# Side-chain chemistry at a nanobody interface with Entamoeba tRNA-intron lyase

The site on the Entamoeba tRNA-intron lyase posed a mixed chemical problem. Its helices and strands presented hydrophobic side chains, while the adjoining loops carried lysines, a histidine and exposed backbone groups. A nanobody covering such a surface has to fit the nonpolar parts while compensating the polar ones for the water they lose.

The target sequence was: MSDGDEFITIHNPIYIYQKYGIGKSLFKQKGIDKDEPISIITKIEYVYLNELNEINKEDYRTIVLNEKEKMKYQLYCELKKKGLFIKDGFKYGCDFVVYKNHPQYCHSSYGVILMNIHQSLINNELIGLCRLLHNVKKHLLLCNYDNSFITMKEINWVSMENK

The starting nanobody sequence was: EVQLVESGGGVVQPGGSLRLSCAASGFTSNDNDMYWYRQAAGIERELIASIRSDGDALYVDSVKGRFTISRDNSENTMYLQMNSLRAEDTGLYYCARDRDPEDDPDPFYTYWGQGTLVTVSS

Co-folded model of the target and the binder:
């Protein structure tokens, strides 16, 4: 974890998880109100919820996104406009993983890379990522942000391997 | 031509069972997830079960333990075994599938069947 990967603890009621798929009902943590769930969310998820006025006043904090994080946030919002649910993709080597339905009731279908923020990514890294995602039944989605327009290209494992 | 064709709907008494089938054709791979949705009158379609290409299945709480989703990739067919049916299970049941990677510029496009009607006597 480096700067920009900071996680935020908020009081995230069950409503927020049910509605947005953000956060997770966790076992109550020691020393915290036993009746209110606590969630750990990303900076991007915080900013999204804050723009929707869904953050409780007790959880307010100043969050500043750097330029890469702003581009990542723009992609996040475009995916949310499509009605998708999104989780952090760090453990898969992706920027996001995307669900077509609430994560409680379906698996994620895509690992998503925003190419604009990964300027040195090379073919061998893409092949390895595509193989990793294929092994867990996910597809790789490459996204490019160009002047308010996001283009998306799905990469097939078979296509990468046969080259 | 991509097609999803549901069958097996009908009229059944409470506590009864039905088995729905969804025949898929025109797809180039079996890598995509498949779903069952239902729609009661006056309500938006709701997801009820999902199944991954390896058979790993998830269910909404209202059907968990009563319904079983399965798929046969060699026959390109998905099934929904519905047991202990209740009046609230009445509705139009839709098969849905994610697109093949090469088919459509929208990676999130969903193919839908026409639906099969399930009526539980009430």
């Amino acid at each position: 974890m480096s700067d920009g990967d900071e996680f935020i603890t908020i009081h995230n009621p069950i409503y927020i998880y049910q509605k947005y798929g953000i956060g997770k009902s966790l076992f109550k943590q020691k020393g915290i109100d036993k009746d209110e769930p606590i969630s750990i969310i990303t900076k991007i998820e915080y900013v999204y919820l804050n723009e929707l006025n869904e953050i409780n006043k007790e959880d307010y904090r100043t969050i500043v996104l750097n330029e890469k994080e702003k581009m990542k946030y723009q992609l996040y919002c475009e995916l949310k406009k499509k009605g998708l649910f999104i989780k952090d993709g760090f453990k898969y080597g992706c920027d996001f993983v995307v669900y077509k339905n609430h994560p409680q009731y379906c698996h994620s279908s895509y690992g998503v890379i925003l190419m604009n923020i990964h300027q040195s990514l090379i073919n061998n890294e893409l092949i390895g990522l595509c193989r990793l995602l294929h092994n867990v039944k996910k597809h790789l989605l490459l996204c490019n942000y160009d002047n308010s327009f996001i283009t998306m290209k799905e990469i097939n494992w078979v296509s990468m391997e046969n080259k | 031509e991509v097609q999803l064709v549901e069958s097996g709907g009908g009229v059944v008494q409470p506590g009864g069972s039905l088995r729905l089938s969804c025949a898929a054709s025109g797809f180039t791979s079996n890598d995509n997830d498949m779903y069952w949705y239902r729609q009661a009158a006056g309500i938006e379609r709701e997801l009820i079960a999902s199944i991954r290409s390896d058979g790993d299945a998830l269910y909404v709480d209202s059907v968990k333990g009563r319904f079983t989703i399965s798929r046969d990739n060699s026959e390109n067919t998905m099934y929904l075994q519905m047991n202990s049916l209740r009046a609230e299970d009445t509705g139009l049941y839709y098969c849905a599938r994610d697109r093949d990677p090469e088919d459509d510029p929208d990676p999130f496009y969903t193919y839908w069947g026409q639906g099969t009607l399930v009526t539980v006597s009430s």

All structures and binding effects described here were predicted by computation, and none was measured. Residues are numbered sequentially along each chain, without an antibody numbering scheme. Each variant was compared with the baseline, the best design up to that point.

## L58V and T110A

According to the prediction, L58V with T110A made the binder far worse at holding the target. In the baseline, Leu58 in the binder's CDR2 lay against target Tyr105, Cys106 and His107, and Thr110 in CDR3 hydrogen-bonded to target Lys100. The variant could not be placed reliably. Valine has less reach than leucine and alanine lacks a hydroxyl, so either change could have been responsible.

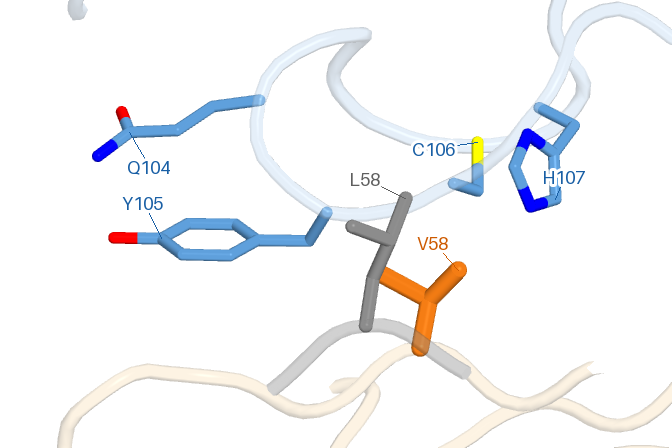
L58V is shown beside target Tyr105, Cys106 and His107, with the old side chain gray, the new one orange and target residues blue. Only one of the repeated predictions is pictured each time, with dashes for its possible hydrogen bonds; only those that persist from model to model count as bonds in the text.

## F108Y and T110Q

Together, F108Y and T110Q made predicted binding much weaker. Phe108 in the binder's CDR3 had occupied a largely nonpolar pocket formed by target Leu79, Lys82, Leu84, Val98, Tyr110, Leu141 and Met152. No dependable complex emerged for the variant. Burying a tyrosine hydroxyl may have been costly, or glutamine may have been too long to reproduce the threonine's bond to target Lys100.

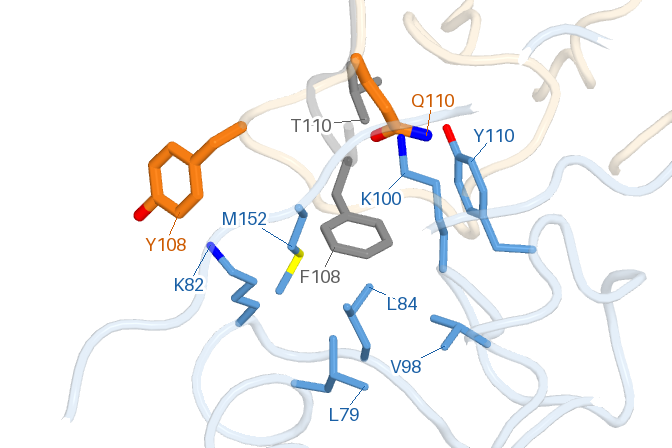
F108Y and T110Q are overlaid on the earlier pose, near target Leu79, Leu84, Lys100 and Tyr110.

## S53Y

When the binder took on S53Y, the result was essentially no change in modelled binding. Ser53 in CDR2 had only grazed target Lys137, whereas tyrosine rested against it. An aromatic ring can cover the hydrocarbon stem of a lysine, but the added contact brought no evident benefit, and serine was retained.

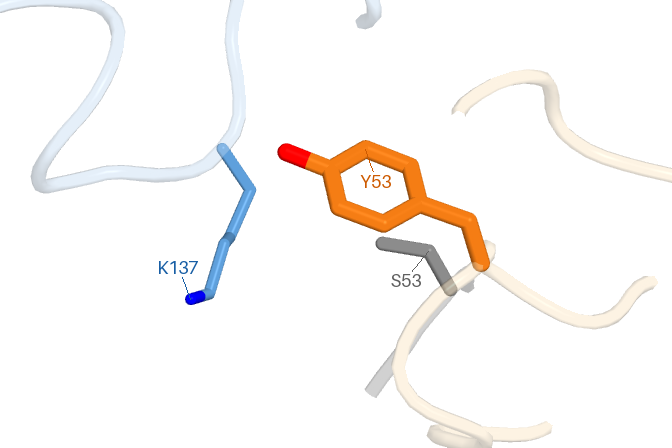
S53Y is shown beside target Lys137.

## N32S

Under N32S, the computed interface became neither stronger nor weaker. Asn32 in the binder's CDR1 had brushed target His139. Serine made no persistent contact, although binder Pro101 now lay against that histidine. The asparagine appeared to contribute little, and the baseline stood.

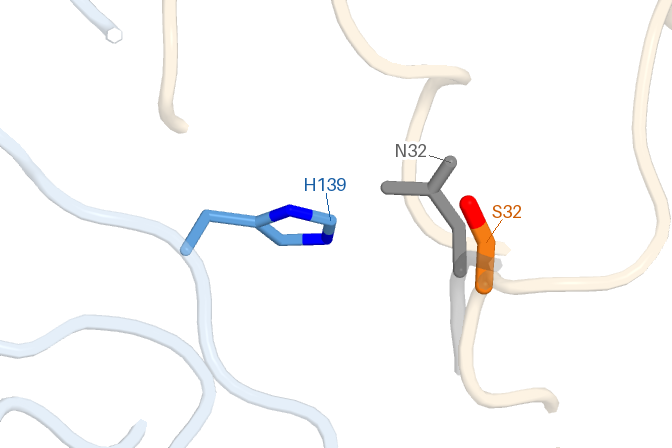
N32S is shown near target His139.

## S53D and R99Y

S53D with R99Y was predicted to leave the binder far less able to hold the target. Arg99 in CDR3 had formed a salt bridge with target Glu154, which neutral tyrosine cannot replace. That loss was a plausible cause, but the variant gave no trustworthy structure, and the aspartate introduced near target Lys137 could also have mattered.

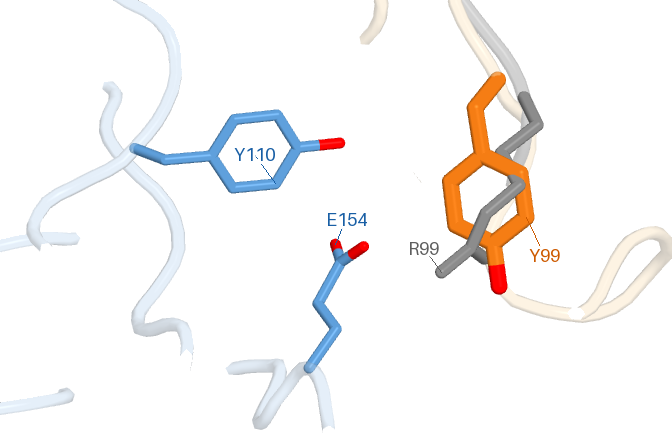
R99Y is shown with target Tyr110 and Glu154.

## Y59M and T110Y

Combining Y59M and T110Y made computed binding much weaker. Binder Tyr59 in CDR2 had made only marginal contact with target Tyr105, while binder Thr110 had bonded to target Lys100. The variant's position on the target was uncertain. Every variant that replaced Thr110 fared badly, which suggested a role for its small polar side chain, although each also carried a second change.

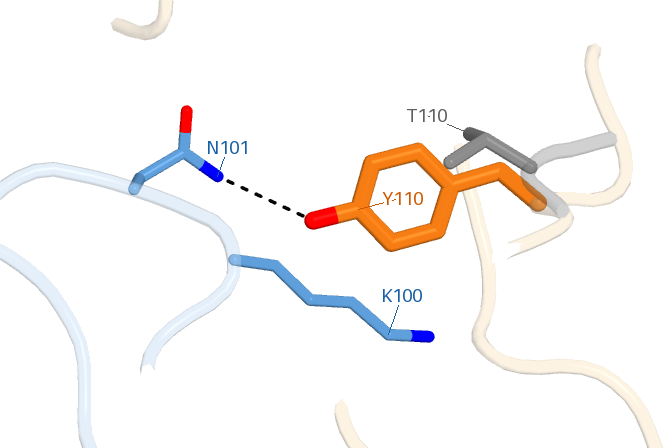
T110Y is shown with target Lys100 and Asn101.

## F108L

Introducing F108L resulted in a large loss of predicted binding. Leucine preserved the hydrophobic character of binder Phe108, yet no convincing bound arrangement remained. Hydrophobicity alone therefore seemed insufficient: the pocket around target Leu84, Tyr110 and Met152 probably required the size and flat face of the ring.

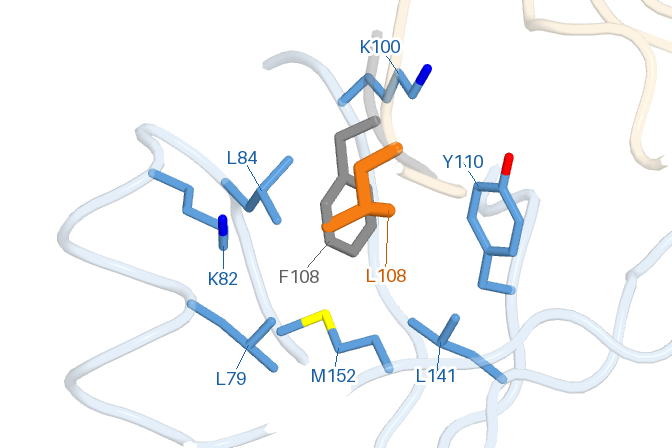
F108L is shown among target Leu79, Leu84, Tyr110, Leu141 and Met152.

## F108V

Under F108V, the modelled interface became far weaker. The contacts of binder Phe108 again gave way to an unresolved complex. Valine is shorter than leucine and branches next to the backbone, so it would presumably have left still more of the pocket empty. The starting design remained the baseline.

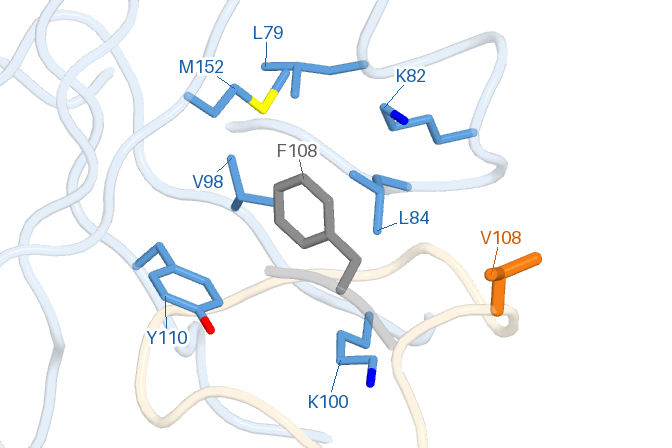
F108V is superimposed on the earlier pose, among target Leu79, Leu84, Val98, Tyr110 and Met152.

## D33N

According to the prediction, D33N made the binder better at holding the target. Asp33 in CDR1 had scarcely reached target His107 and Ser109. Asparagine hydrogen-bonded to the backbone of the former and also to the latter, and binder Asp98 gained a bond to the same serine. An amide is about the size of a carboxylate but can donate hydrogen bonds and is cheaper to remove from water, which probably suited this polar patch. The change entered the baseline.

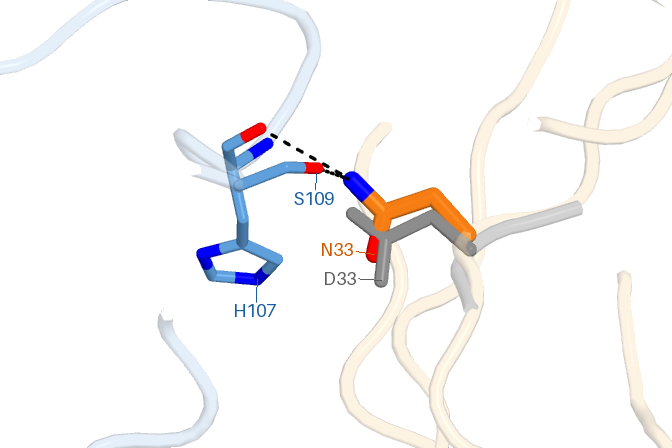
D33N is shown with target His107 and Ser109.

## L58N

L58N made predicted binding much weaker. Binder Leu58 had covered target Tyr105, Cys106 and His107, and with asparagine no reliable placement was found. The two residues are similar in size, so this isolated change suggested that the target loop needed a nonpolar partner here.

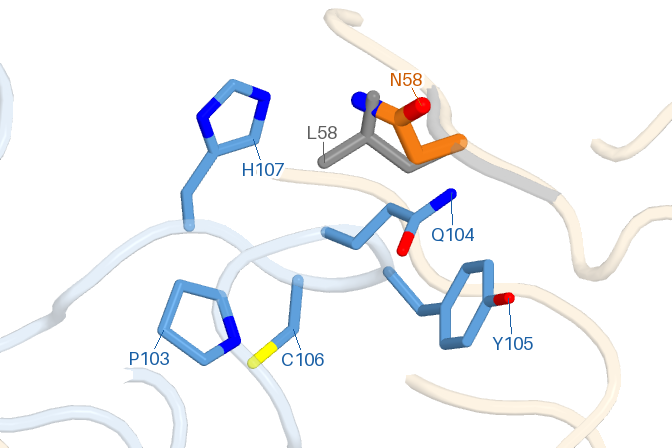
L58N is overlaid on the earlier pose, beside the target segment from Pro103 to His107.

## D56I

When the binder took on D56I, the result was a loss of computed binding. Asp56 in CDR2 had rested against target His107, whereas isoleucine only skimmed target Leu132, with the nanobody now bound in a different arrangement. A polar partner for the histidine may have helped set the original orientation, and aspartate was kept.

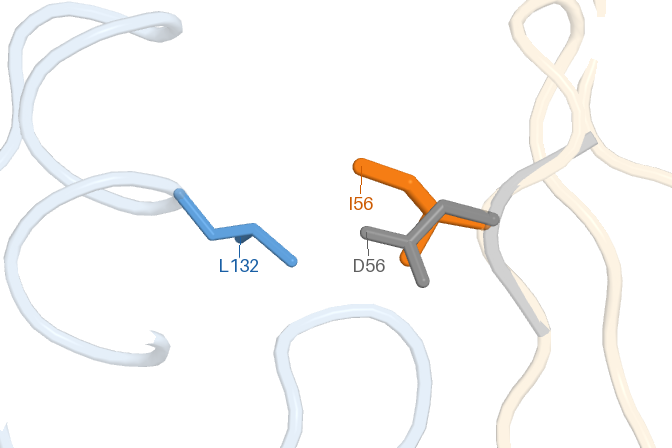
D56I is shown near target Leu132, with the old binder laid onto the new pose.

## Y109A

Under Y109A, the predicted interface became stronger. Both tyrosine and alanine at this CDR3 position hydrogen-bonded to target Lys100 through their backbone, so the contacts did not explain the gain. They did suggest why the ring was dispensable, since a backbone bond needs no particular side chain. Alanine was carried forward with Asn33.

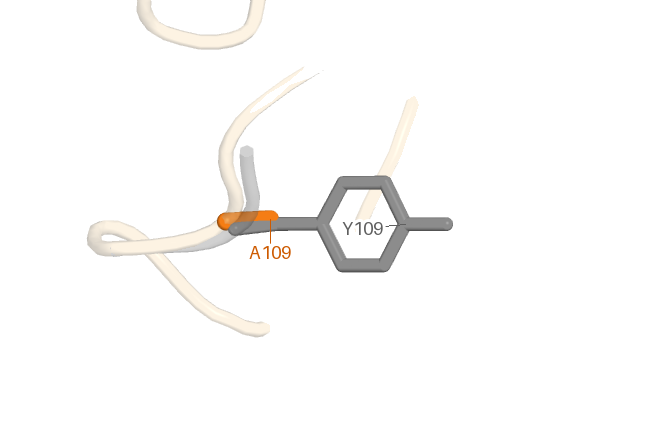
Y109A is shown with no target residue close enough to be drawn.

## F108R

F108R was predicted to make the binder far worse at holding the target. In this baseline, binder Phe108 still filled its pocket and also lay against target Lys100, but the arginine variant yielded no credible complex. A positive charge would be poorly accommodated among leucines and beside target Lys82 and Lys100, consistent with a pocket selective for both shape and nonpolar character.

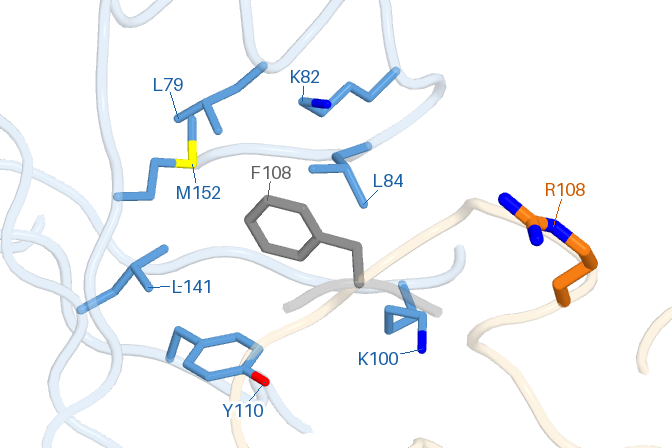
F108R is superimposed on the earlier pose, among target Lys82, Leu84, Lys100, Tyr110 and Met152.

## D100P and D104S

D100P with D104S made modelled binding stronger. Neither CDR3 aspartate had maintained contact with the target; afterwards Pro100 lightly touched target Tyr110 and Ser104 remained free. Elsewhere, binder Asp31 gained a hydrogen bond and packing with target His139, and binder Tyr35 settled against target Lys100. Binder Asp98 lost its salt bridge to that lysine, and binder Pro101 withdrew from target Glu154 and Asn156.

Proline may have restricted the loop to a useful shape, or the removal of negative charge may have helped. Neither change could be credited separately, and both joined the baseline.

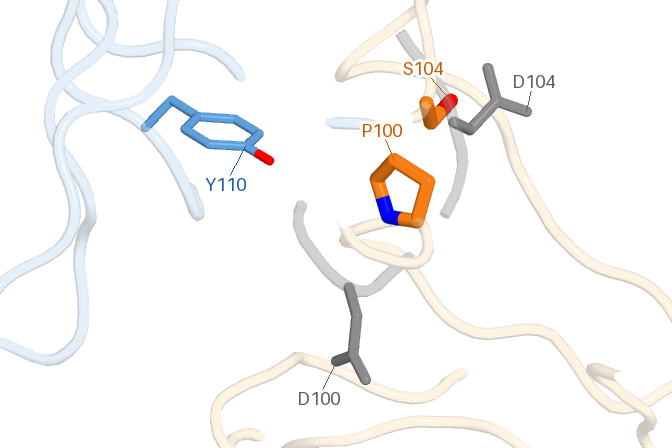
D100P and D104S are shown with target Tyr110.

## N30T

Introducing N30T resulted in no appreciable change in predicted binding. Neither residue at this CDR1 position engaged the target consistently, which fitted a peripheral role. Binder Asp56 gained packing against target His107, but the variant was not adopted.

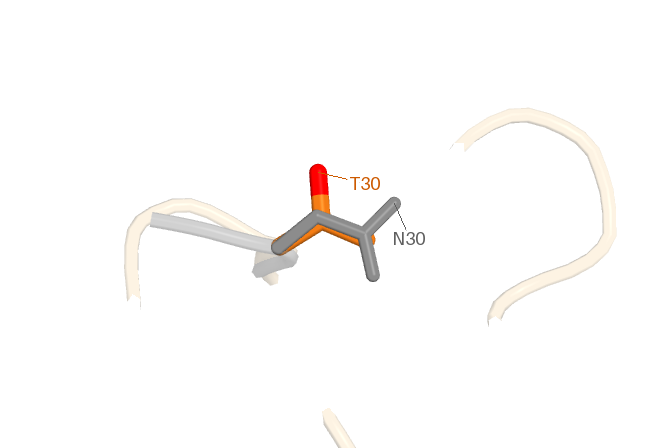
N30T is shown with no target residue near enough to appear.

## D31L and S50T

Under D31L and S50T, the computed interface became weaker. In CDR1, Leu31 lay against target His134, Lys137 and His139 but lacked the aspartate's hydrogen bond to His139. In CDR2, Thr50 preserved the serine's bond to the backbone of target Tyr105 and its contact with Cys106. Binder Arg99 gained a bond to target Asn156, while binder Tyr35, Pro107 and Phe108 lost packing against target Lys100, Met152 and Val98, respectively.

The added nonpolar contact apparently did not repay these losses, although the effects of the two changes were not separated.

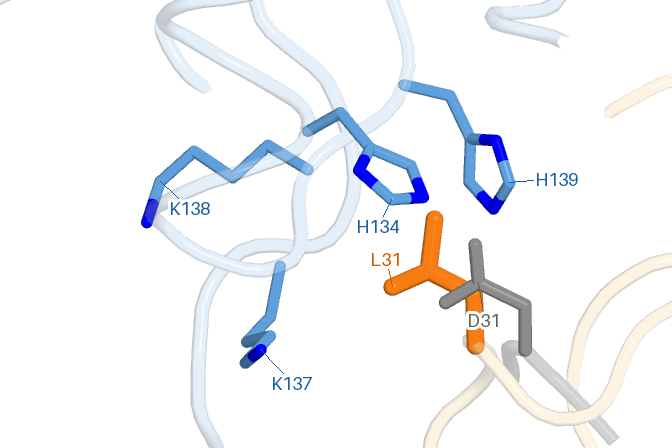
D31L is shown with target His134, Lys137 and His139.

## L58I and A109I

According to the prediction, L58I with A109I left the binder no better or worse at holding the target. Binder Ile58 covered target Tyr105, Cys106 and His107 as leucine had, in keeping with a need for a nonpolar group of that size. Binder residue 109, by now only in glancing contact with target Lys100, remained so as isoleucine. The baseline was unchanged.

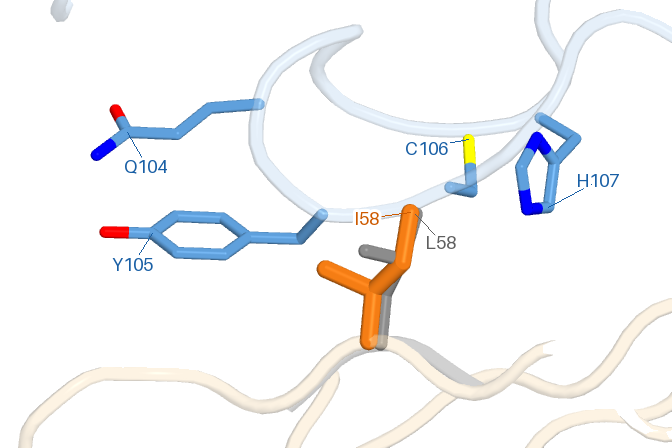
L58I is shown beside target Tyr105, Cys106 and His107.

## The design carrying D33N, D100P, D104S and Y109A

The best design combined these four changes. It was predicted to bind far better than the starting nanobody, and its interface was modelled with confidence.

Its sequence was: EVQLVESGGGVVQPGGSLRLSCAASGFTSNDNNMYWYRQAAGIERELIASIRSDGDALYVDSVKGRFTISRDNSENTMYLQMNSLRAEDTGLYYCARDRPPEDSPDPFATYWGQGTLVTVSS

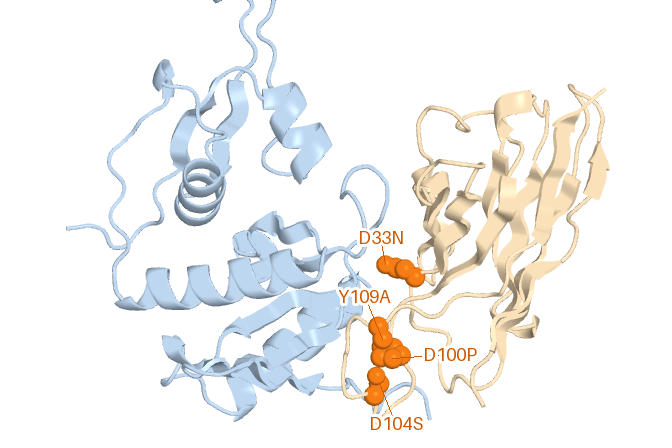
The whole complex is shown with the target pale blue, the binder pale orange and the side chains changed by D33N, D100P, D104S and Y109A as orange spheres.

## What the predictions favored

The predictions favored a phenylalanine at binder position 108, seated in the target's hydrophobic pocket with binder Pro107 alongside. A second nonpolar contact, leucine or isoleucine at binder position 58, covered the target loop from Tyr105 to His107, where framework Leu47 and Val60 also met the tyrosine.

Around these anchors, the favored design supplied matched polar groups. Binder Asn33 offered a neutral amide to target Ser109 and the His107 backbone, binder Asp56 and Asp31 bonded to target His107 and His139, respectively, and binder Arg99 paired with target Glu154. Binder Thr110 bonded to target Lys100. The evidence for Asp31, Arg99 and Thr110 came only from paired changes. Within CDR3, alanine was preferred to tyrosine at position 109, and Pro100 with Ser104 was preferred to two aspartates.

The predictions argued against shrinking or charging binder residue 108, making residue 58 polar, and exchanging the polar partners of the target's histidines for hydrophobic bulk.